Engineer: The target is an HTH ArsR-type domain-containing protein from Streptomycetaceae, possibly one domain of it: MIEEQPSEPVCSPDSCRPVMTPEKALDLAGMFKALADPVRLRIASIVACCPAGEICMGDIAAEFNVSGPTVSHHLRKLREAGLLVSERRATEVYYRLTPERLGAAFGELTLLGIAKGDGRS

The starting design is an 89-residue minibinder: GRRELVRNMKRAGGLTPKMRREFEGGFAFADILLSKADSEERKEMIVDAMANLLLALFRSFYPNASRRQAREFDRLAKGILEELMRENQ

A model of the two together, with the target as the first chain:
């Protein structure tokens, strides 16, 4: 949290939701920060469109023609943000998207008033 | 902007109030990314990636939707994203 507490409310609540808790703000910021990166957005897109619903790190790296350590770094950031889950199988690690977390993150933009529907409750 | 985004989803017909809440945040996020993109190539990448993510979300929320319904959602979502891209020229 950048600031501890405002001395008084600075916005009208007519079209705003209640103030977000620090814990939710940290979680939400982490999720959007993970997606607001060109490489990670592309990786998430590849995982999302895979017909099998999952894809191994080697195949992701091959799609981008980049090194395994580079892909592994970005996959870790997405997983730590809760946007991917992983499972080790034999010599590979497989990744799946967590669409529920993605949907929850997008839903919070509506609650913040950034993506309000018609501007009324 | 944001009000236009919601109206465009309503105009496209077939989105319930629940669906609008589920997806409008994704379109708003895409709008933010597009507003910061510094090239046409970057904007096109954002549209393609966001379309895939929104389709994955659609399949998660509506696992019993037909292939035709999923293709229709994909077309609708891409149309909205492409309009957002044009608005951020």
């Amino acid at each position: 949290m950048i600031e501890e507490q405002p001395s008084e409310p600075v916005c009208s609540p007519d079209s705003c939701r209640p103030v977000m808790t620090p814990e939710k703000a940290l979680d939400l910021a982490g999720m959007f920060k993970a997606l607001a990166d060109p490489v990670r957005l592309r990786i998430a897109s590849i995982v999302a469109c895979c017909p099998a619903g999952e894809i191994c790190m080697g195949d992701i790296a091959a799609e981008f023609n980049v090194s395994g350590p580079t892909v592994s770094h970005h996959l870790r950031k997405l997983r730590e943000a809760g946007l991917l889950v992983s499972e080790r199988r034999a010599t590979e690690v497989y990744y799946r998207l967590t669409p529920e977390r993605l949907g929850a993150a997008f839903g919070e933009l509506t609650l913040l008033g950034i993506a309000k529907g018609d501007g009324r409750s | 902007g944001r009000r236009e985004l919601v109206r465009n989803m309503k105009r496209a017909g077939g989105l319930t109030p629940k669906m609008r809440r589920e997806f409008e945040g994704g379109f708003a996020f895409a709008d933010i990314l597009l507003s910061k993109a510094d090239s046409e190539e970057r904007k096109e990448m954002i549209v393609d990636a966001m379309a895939n993510l929104l389709l994955a979300l659609f399949r998660s929320f509506y696992p019993n939707a037909s292939r035709r319904q999923a293709r229709e959602f994909d077309r609708l979502a891409k149309g909205i994203l492409e309009e957002l891209m044009r608005e951020n020229q």

How does it sit?

Analyst: The structures are modeled, and every binding effect drawn from them is a prediction rather than a measurement. The binder lays helices 2 and 3 across a mostly helical, largely nonpolar surface. From helix 2, Phe29 meets target Phe32, Leu35 and Phe106, while Leu33 touches target Ala36.

Along helix 3, Met45 lies against target Pro38, Leu41 and Arg42, and Asn52 hydrogen-bonds to target Ser45. Binder Leu53 nestles among target Ala44, Leu97 and Leu102.

Engineer: The first trial changes binder Gly26 to Phe, in helix 2. What happens?

Analyst: Predicted affinity is far lower. Glycine only grazes target Phe106, and with phenylalanine the binder has no reliable placement. There may be no room for a ring.

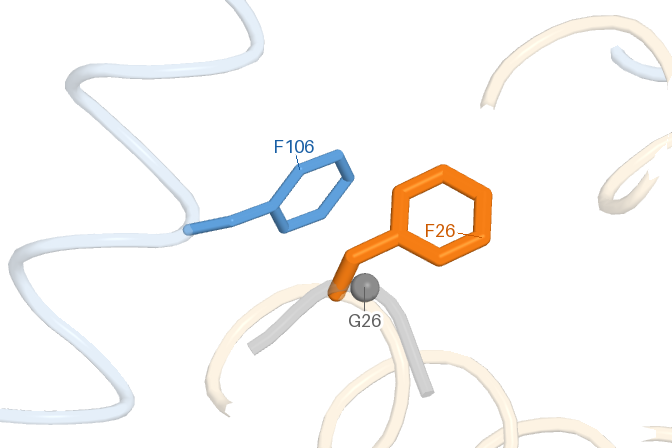
Gly26 to Phe beside target Phe106, with the old side chain gray, the new one orange and the target blue. Throughout, dashed lines are the polar contacts of just the one model drawn; the discussion ignores those that don't recur across predictions.

Engineer: What about Lys78 to Arg, in helix 4?

Analyst: Computed binding goes up sharply, and this becomes the working design. Neither residue keeps a contact with the target. Elsewhere, binder Leu57 gains contact with target Phe106 as binder Met50 loses it, but that hardly explains the gain.

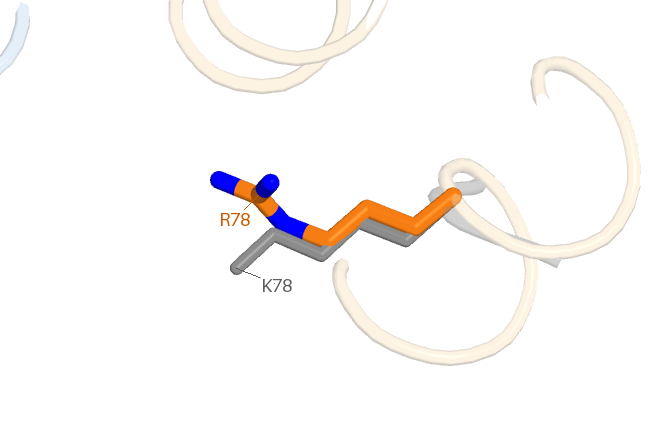
Lys78 to Arg, with no target residue close enough to draw.

Engineer: With Arg78 in place, how does Gly26 to Ile fare?

Analyst: It is predicted to weaken binding greatly, so glycine stays. Isoleucine reaches target Leu102 and Phe106, and binder Arg21 and Glu22 gain contacts, but binder Leu54 and Leu57 lose Phe106. The added bulk may displace helix 3 from that ring.

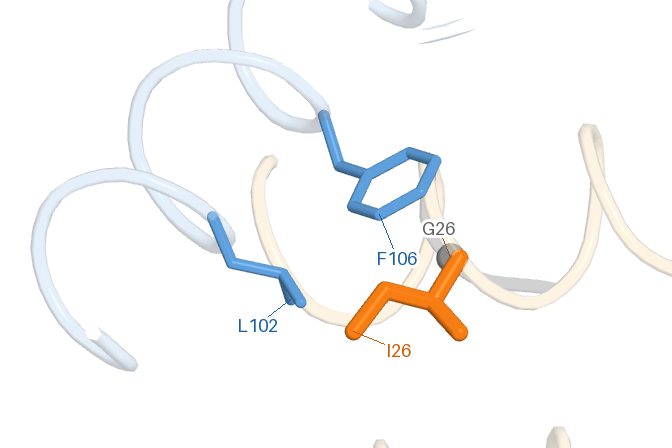
Gly26 to Ile, with target Leu102 and Phe106.

Engineer: And Ser60 to Tyr, in helix 3?

Analyst: Predicted affinity is higher, and Tyr60 joins the working design. Serine touches only target Pro99, whereas tyrosine also lies against target Glu100. Its broad ring probably covers more of that surface.

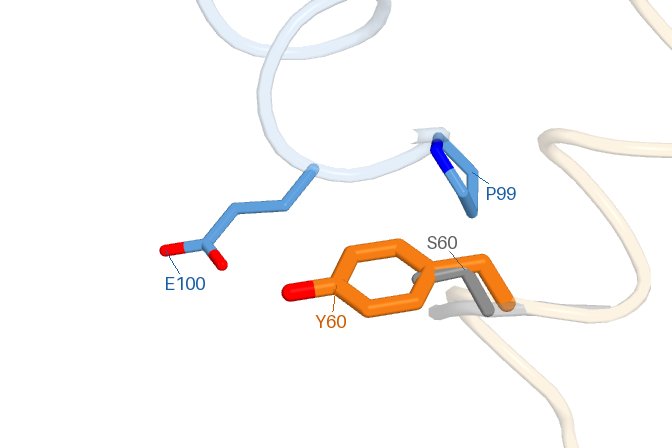
Ser60 to Tyr, with target Pro99 and Glu100.

Engineer: What does Lys36 to Ala do in binder helix 2?

Analyst: It is predicted to be neutral and is not kept. Neither side chain steadily engages the target, so the charge seems dispensable.

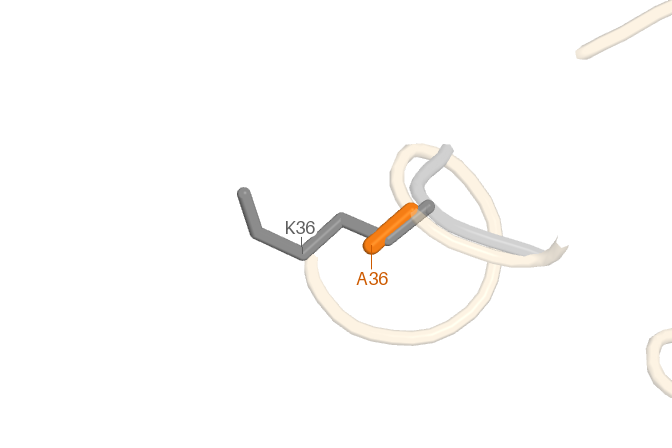
Lys36 to Ala, with no target residue in drawing range.

Engineer: How about Pro17 to Glu, in the same helix?

Analyst: Computed binding is about the same, so proline remains. The position makes no lasting contact either way, although binder Phe29 picks up target Ala36.

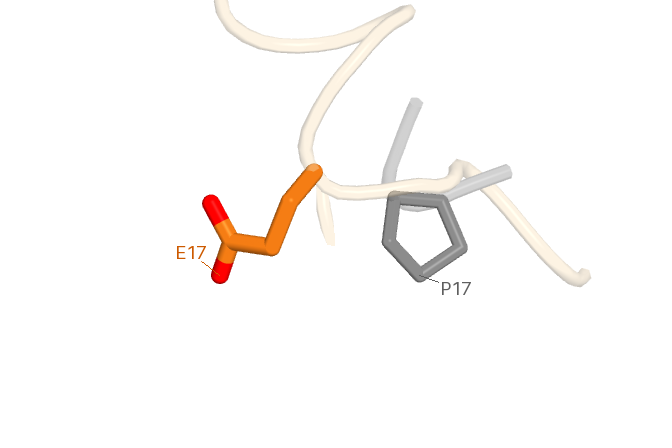
Pro17 to Glu, with no target residue near enough to show.

Engineer: What follows from Ala56 to Ile, in helix 3?

Analyst: The predicted effect is strongly negative, and alanine stays. Both residues rest on target Ala48, but with isoleucine, binder Leu53 loses target Leu97. The branched side chain may prop the surfaces apart.

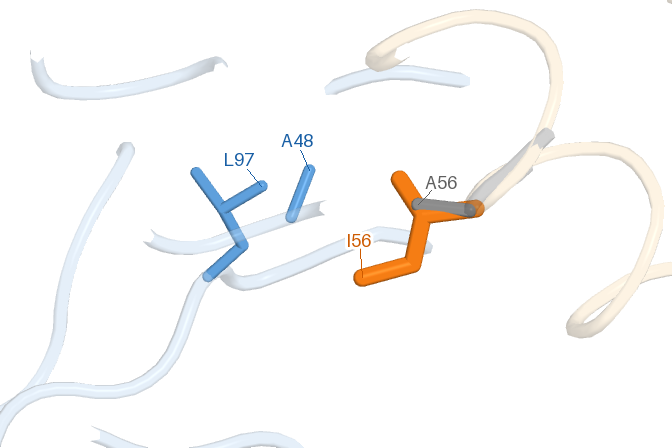
Ala56 to Ile, with target Ala48 and Leu97.

Engineer: And binder Ala49 to Gln, also in helix 3?

Analyst: Computed binding goes down steeply, so the mutation is dropped. Alanine touches target Leu41. Glutamine adds target Arg42 and Ser45, hydrogen-bonding to the serine, while binder Leu53 loses target Leu102. The new bond apparently cannot pay for crowding a snug site.

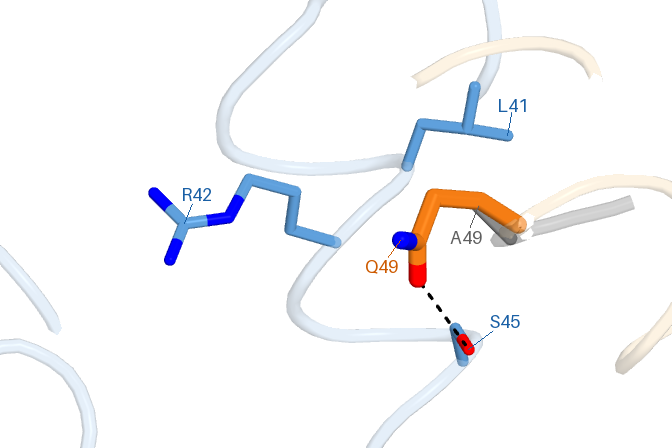
Ala49 to Gln, with target Leu41, Arg42 and Ser45.

Engineer: What does the trial of Gly26 to Tyr give?

Analyst: Predicted affinity is much lower, and glycine is retained. Its light touch on target Phe106 gives way to a complex that cannot be modeled with confidence. Phenylalanine, isoleucine and tyrosine together suggest that bulk is the problem here.

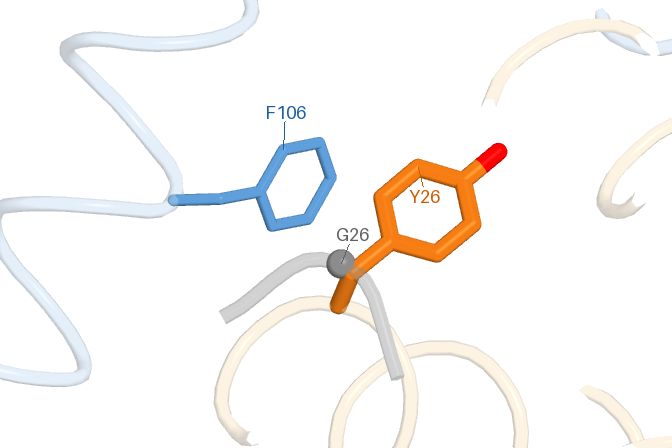
Gly26 to Tyr, with target Phe106.

Engineer: Binder Arg42 to Glu reverses a charge in helix 3. With what effect?

Analyst: The predicted effect is neutral, so arginine remains. It rests against target Pro38, which glutamate only brushes, and binder Ala28 also loses target Ala115. Neither contact appears decisive.

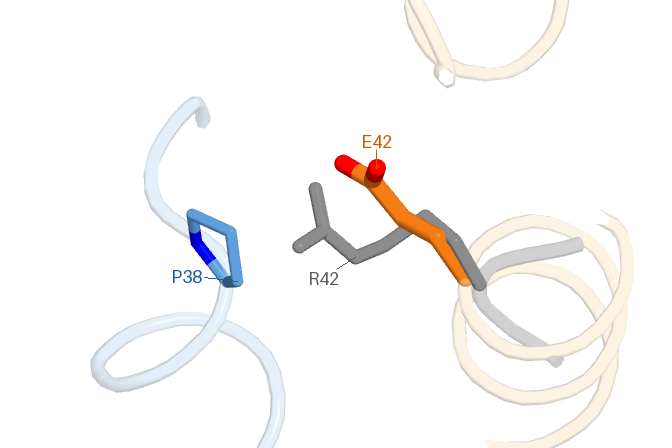
Binder Arg42 to Glu, with target Pro38.

Engineer: How does Tyr60 to Asp compare?

Analyst: It is predicted to be highly deleterious, and tyrosine stays. Aspartate keeps target Pro99 but replaces the ring's contact with target Glu100 with a nearby negative charge. Repulsion and lost coverage probably both contribute, despite a contact gained between binder Glu24 and target Thr110.

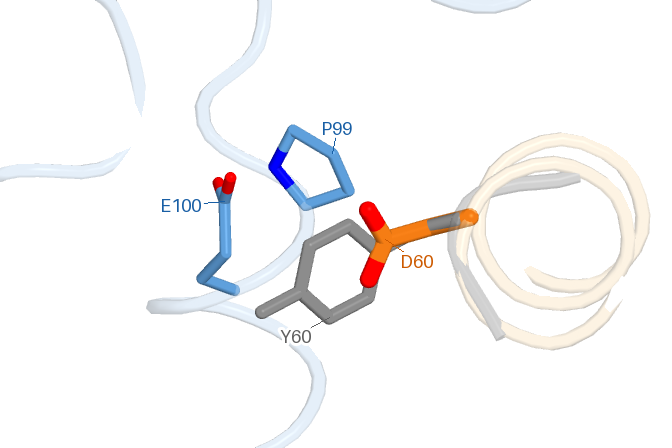
Tyr60 to Asp, with target Pro99 and Glu100.

Engineer: What about binder Ala49 to Met?

Analyst: This mutation is predicted to weaken binding severely and is set aside. Alanine fits against target Leu41, whereas methionine leaves the binding arrangement uncertain. Since polar glutamine also fares badly, size is the likely obstacle.

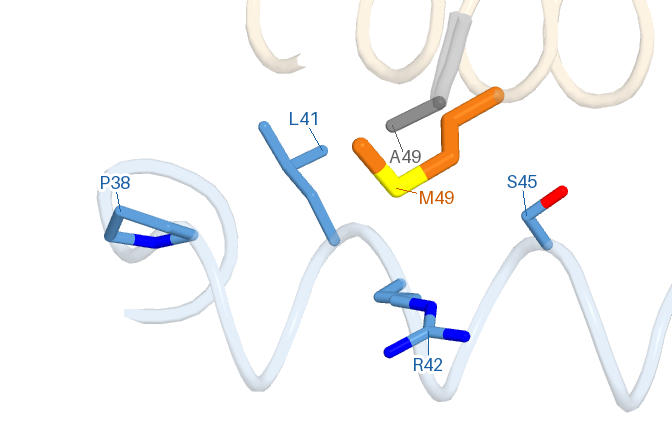
Ala49 to Met, with target Pro38, Leu41, Arg42 and Ser45.

Engineer: And Met19 to Lys, in helix 2?

Analyst: It is predicted to strengthen binding and enters the working design. Neither residue holds a target contact. However, binder Arg21 gains target Thr110 and Leu111, and binder Glu22 gains target Gly103, while binder Leu57 loses target Phe106. The benefit may be indirect, through a shift in how the binder sits.

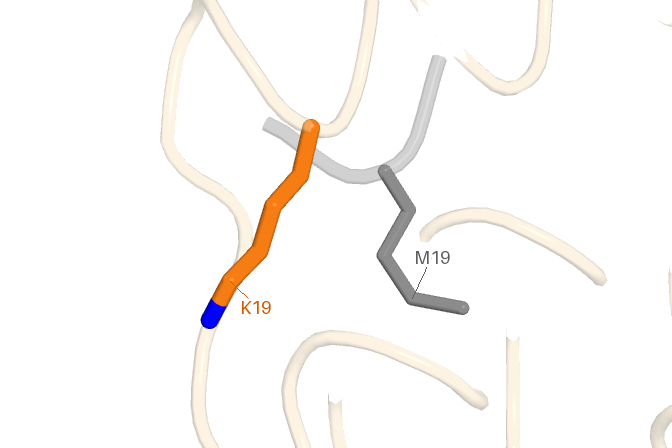
Met19 to Lys, with the old binder laid onto the new pose and no target residue close enough to draw.

Engineer: On that background, what does Leu57 to Ile do in helix 3?

Analyst: Predicted affinity is essentially unchanged, so leucine stays. It touches target Gly103, while isoleucine adds target Pro99, Leu102 and Phe106. Binder Met50 also regains Phe106, and binder Tyr60 hydrogen-bonds to target Glu100. More contacts need not mean higher predicted affinity.

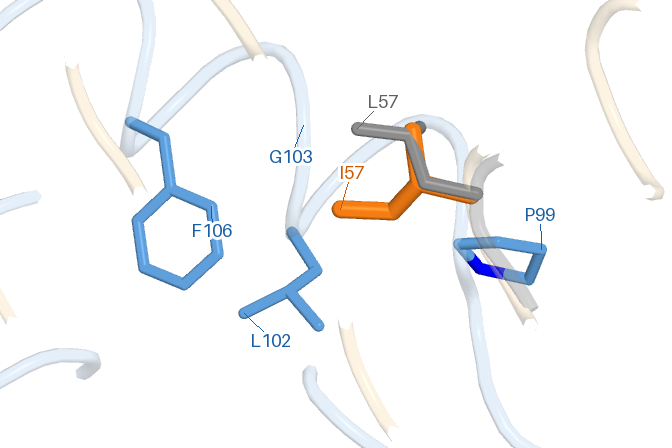
Leu57 to Ile, with target Pro99, Leu102, Gly103 and Phe106.

Engineer: How does Ala28 to Leu fare, in helix 2?

Analyst: Computed binding holds level, and alanine is kept. Leucine trades alanine's contact with target Ala115 for target Leu109 and Thr110, apparently an even exchange at a site with room to spare.

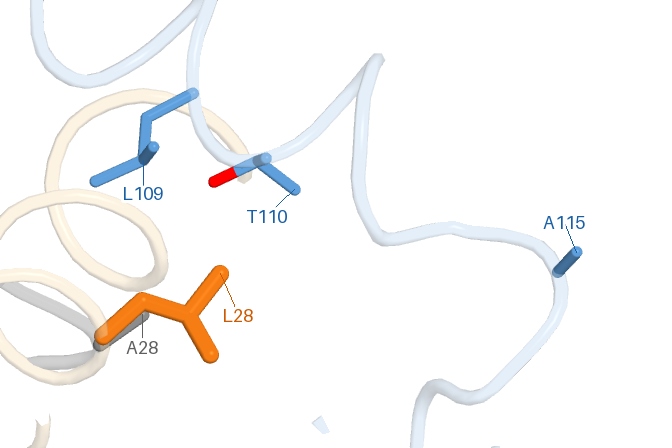
Ala28 to Leu, with target Leu109, Thr110 and Ala115.

Engineer: What about Asn88 to Met, in helix 4?

Analyst: The mutation is predicted to be neutral and is not adopted. Neither residue has a persistent target partner, so the nonpolar side chain probably has little to bury against.

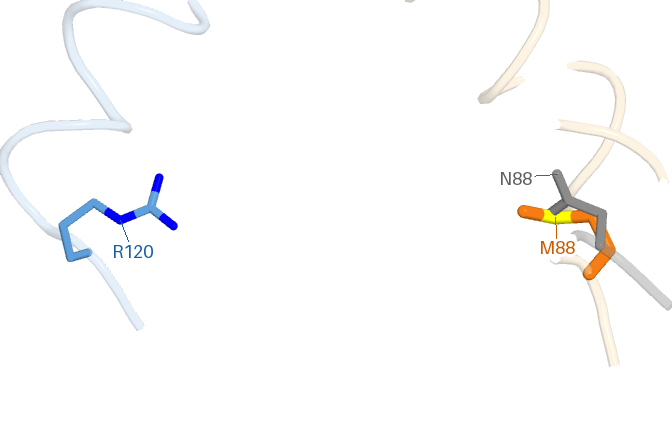
Asn88 to Met, with target Arg120.

Engineer: And Glu22 to Arg, in binder helix 2?

Analyst: Predicted affinity is similar, so glutamate remains. Both meet target Gly103, and arginine adds target Ala104. Those partners are uncharged, which may be why either charge serves.

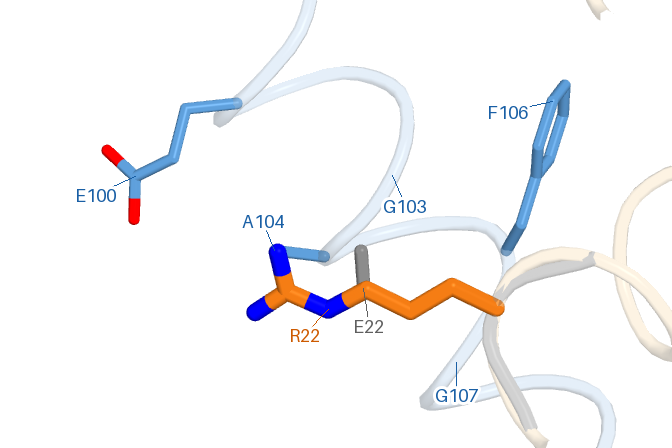
Glu22 to Arg, with target Glu100, Gly103, Ala104, Phe106 and Gly107.

Engineer: What does Asp31 to Asn do in that helix?

Analyst: Computed binding stays about where it is, and aspartate is retained. Neither the acid nor the amide makes a stable target contact.

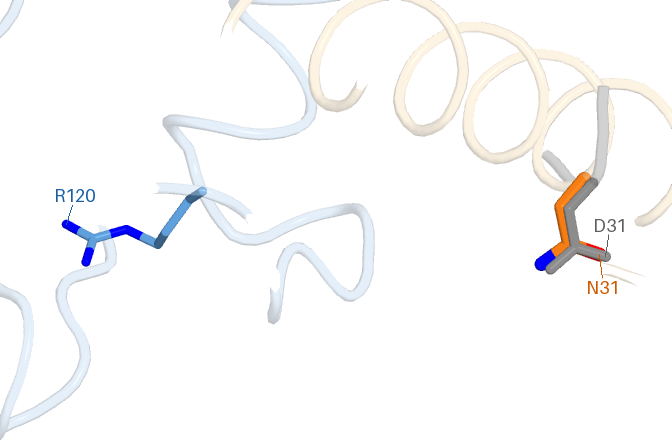
Asp31 to Asn, with target Arg120.

Engineer: Which design ranks highest overall?

Analyst: The one combining Lys78 to Arg, Ser60 to Tyr and Met19 to Lys, with predicted affinity far higher than the start and a confidently modeled interface: GRRELVRNMKRAGGLTPKKRREFEGGFAFADILLSKADSEERKEMIVDAMANLLLALFRYFYPNASRRQAREFDRLARGILEELMRENQ

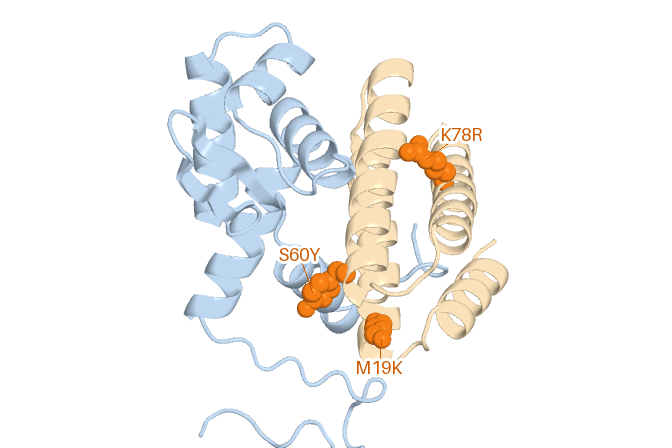
The whole final complex, with the target pale blue, the binder pale orange and side chains that differ from the start as orange spheres.

Engineer: So what does this target want from a binder?

Analyst: The predictions favor a nonpolar face on helices 2 and 3, built from binder Phe29, Leu33, Met45 and Leu53, with Asn52 hydrogen-bonding to target Ser45. The backbone at binder Arg21 and Gly25 also hydrogen-bonds to target Thr110. These roles are read from contacts, since no trial changes those residues.

At binder position 60, they favor tyrosine against target Pro99 and Glu100. They also favor Arg78 and Lys19, although neither steadily touches the target. Binder position 57 accepts leucine or isoleucine, 28 accepts alanine or leucine, and 22 and 42 tolerate either charge.

They disfavor aspartate at 60, beside target Glu100, and added bulk where the surfaces appear to fit closely. The preferred residues there are small: binder Gly26 by target Phe106, binder Ala49 against target Leu41, and binder Ala56 opposite target Ala48.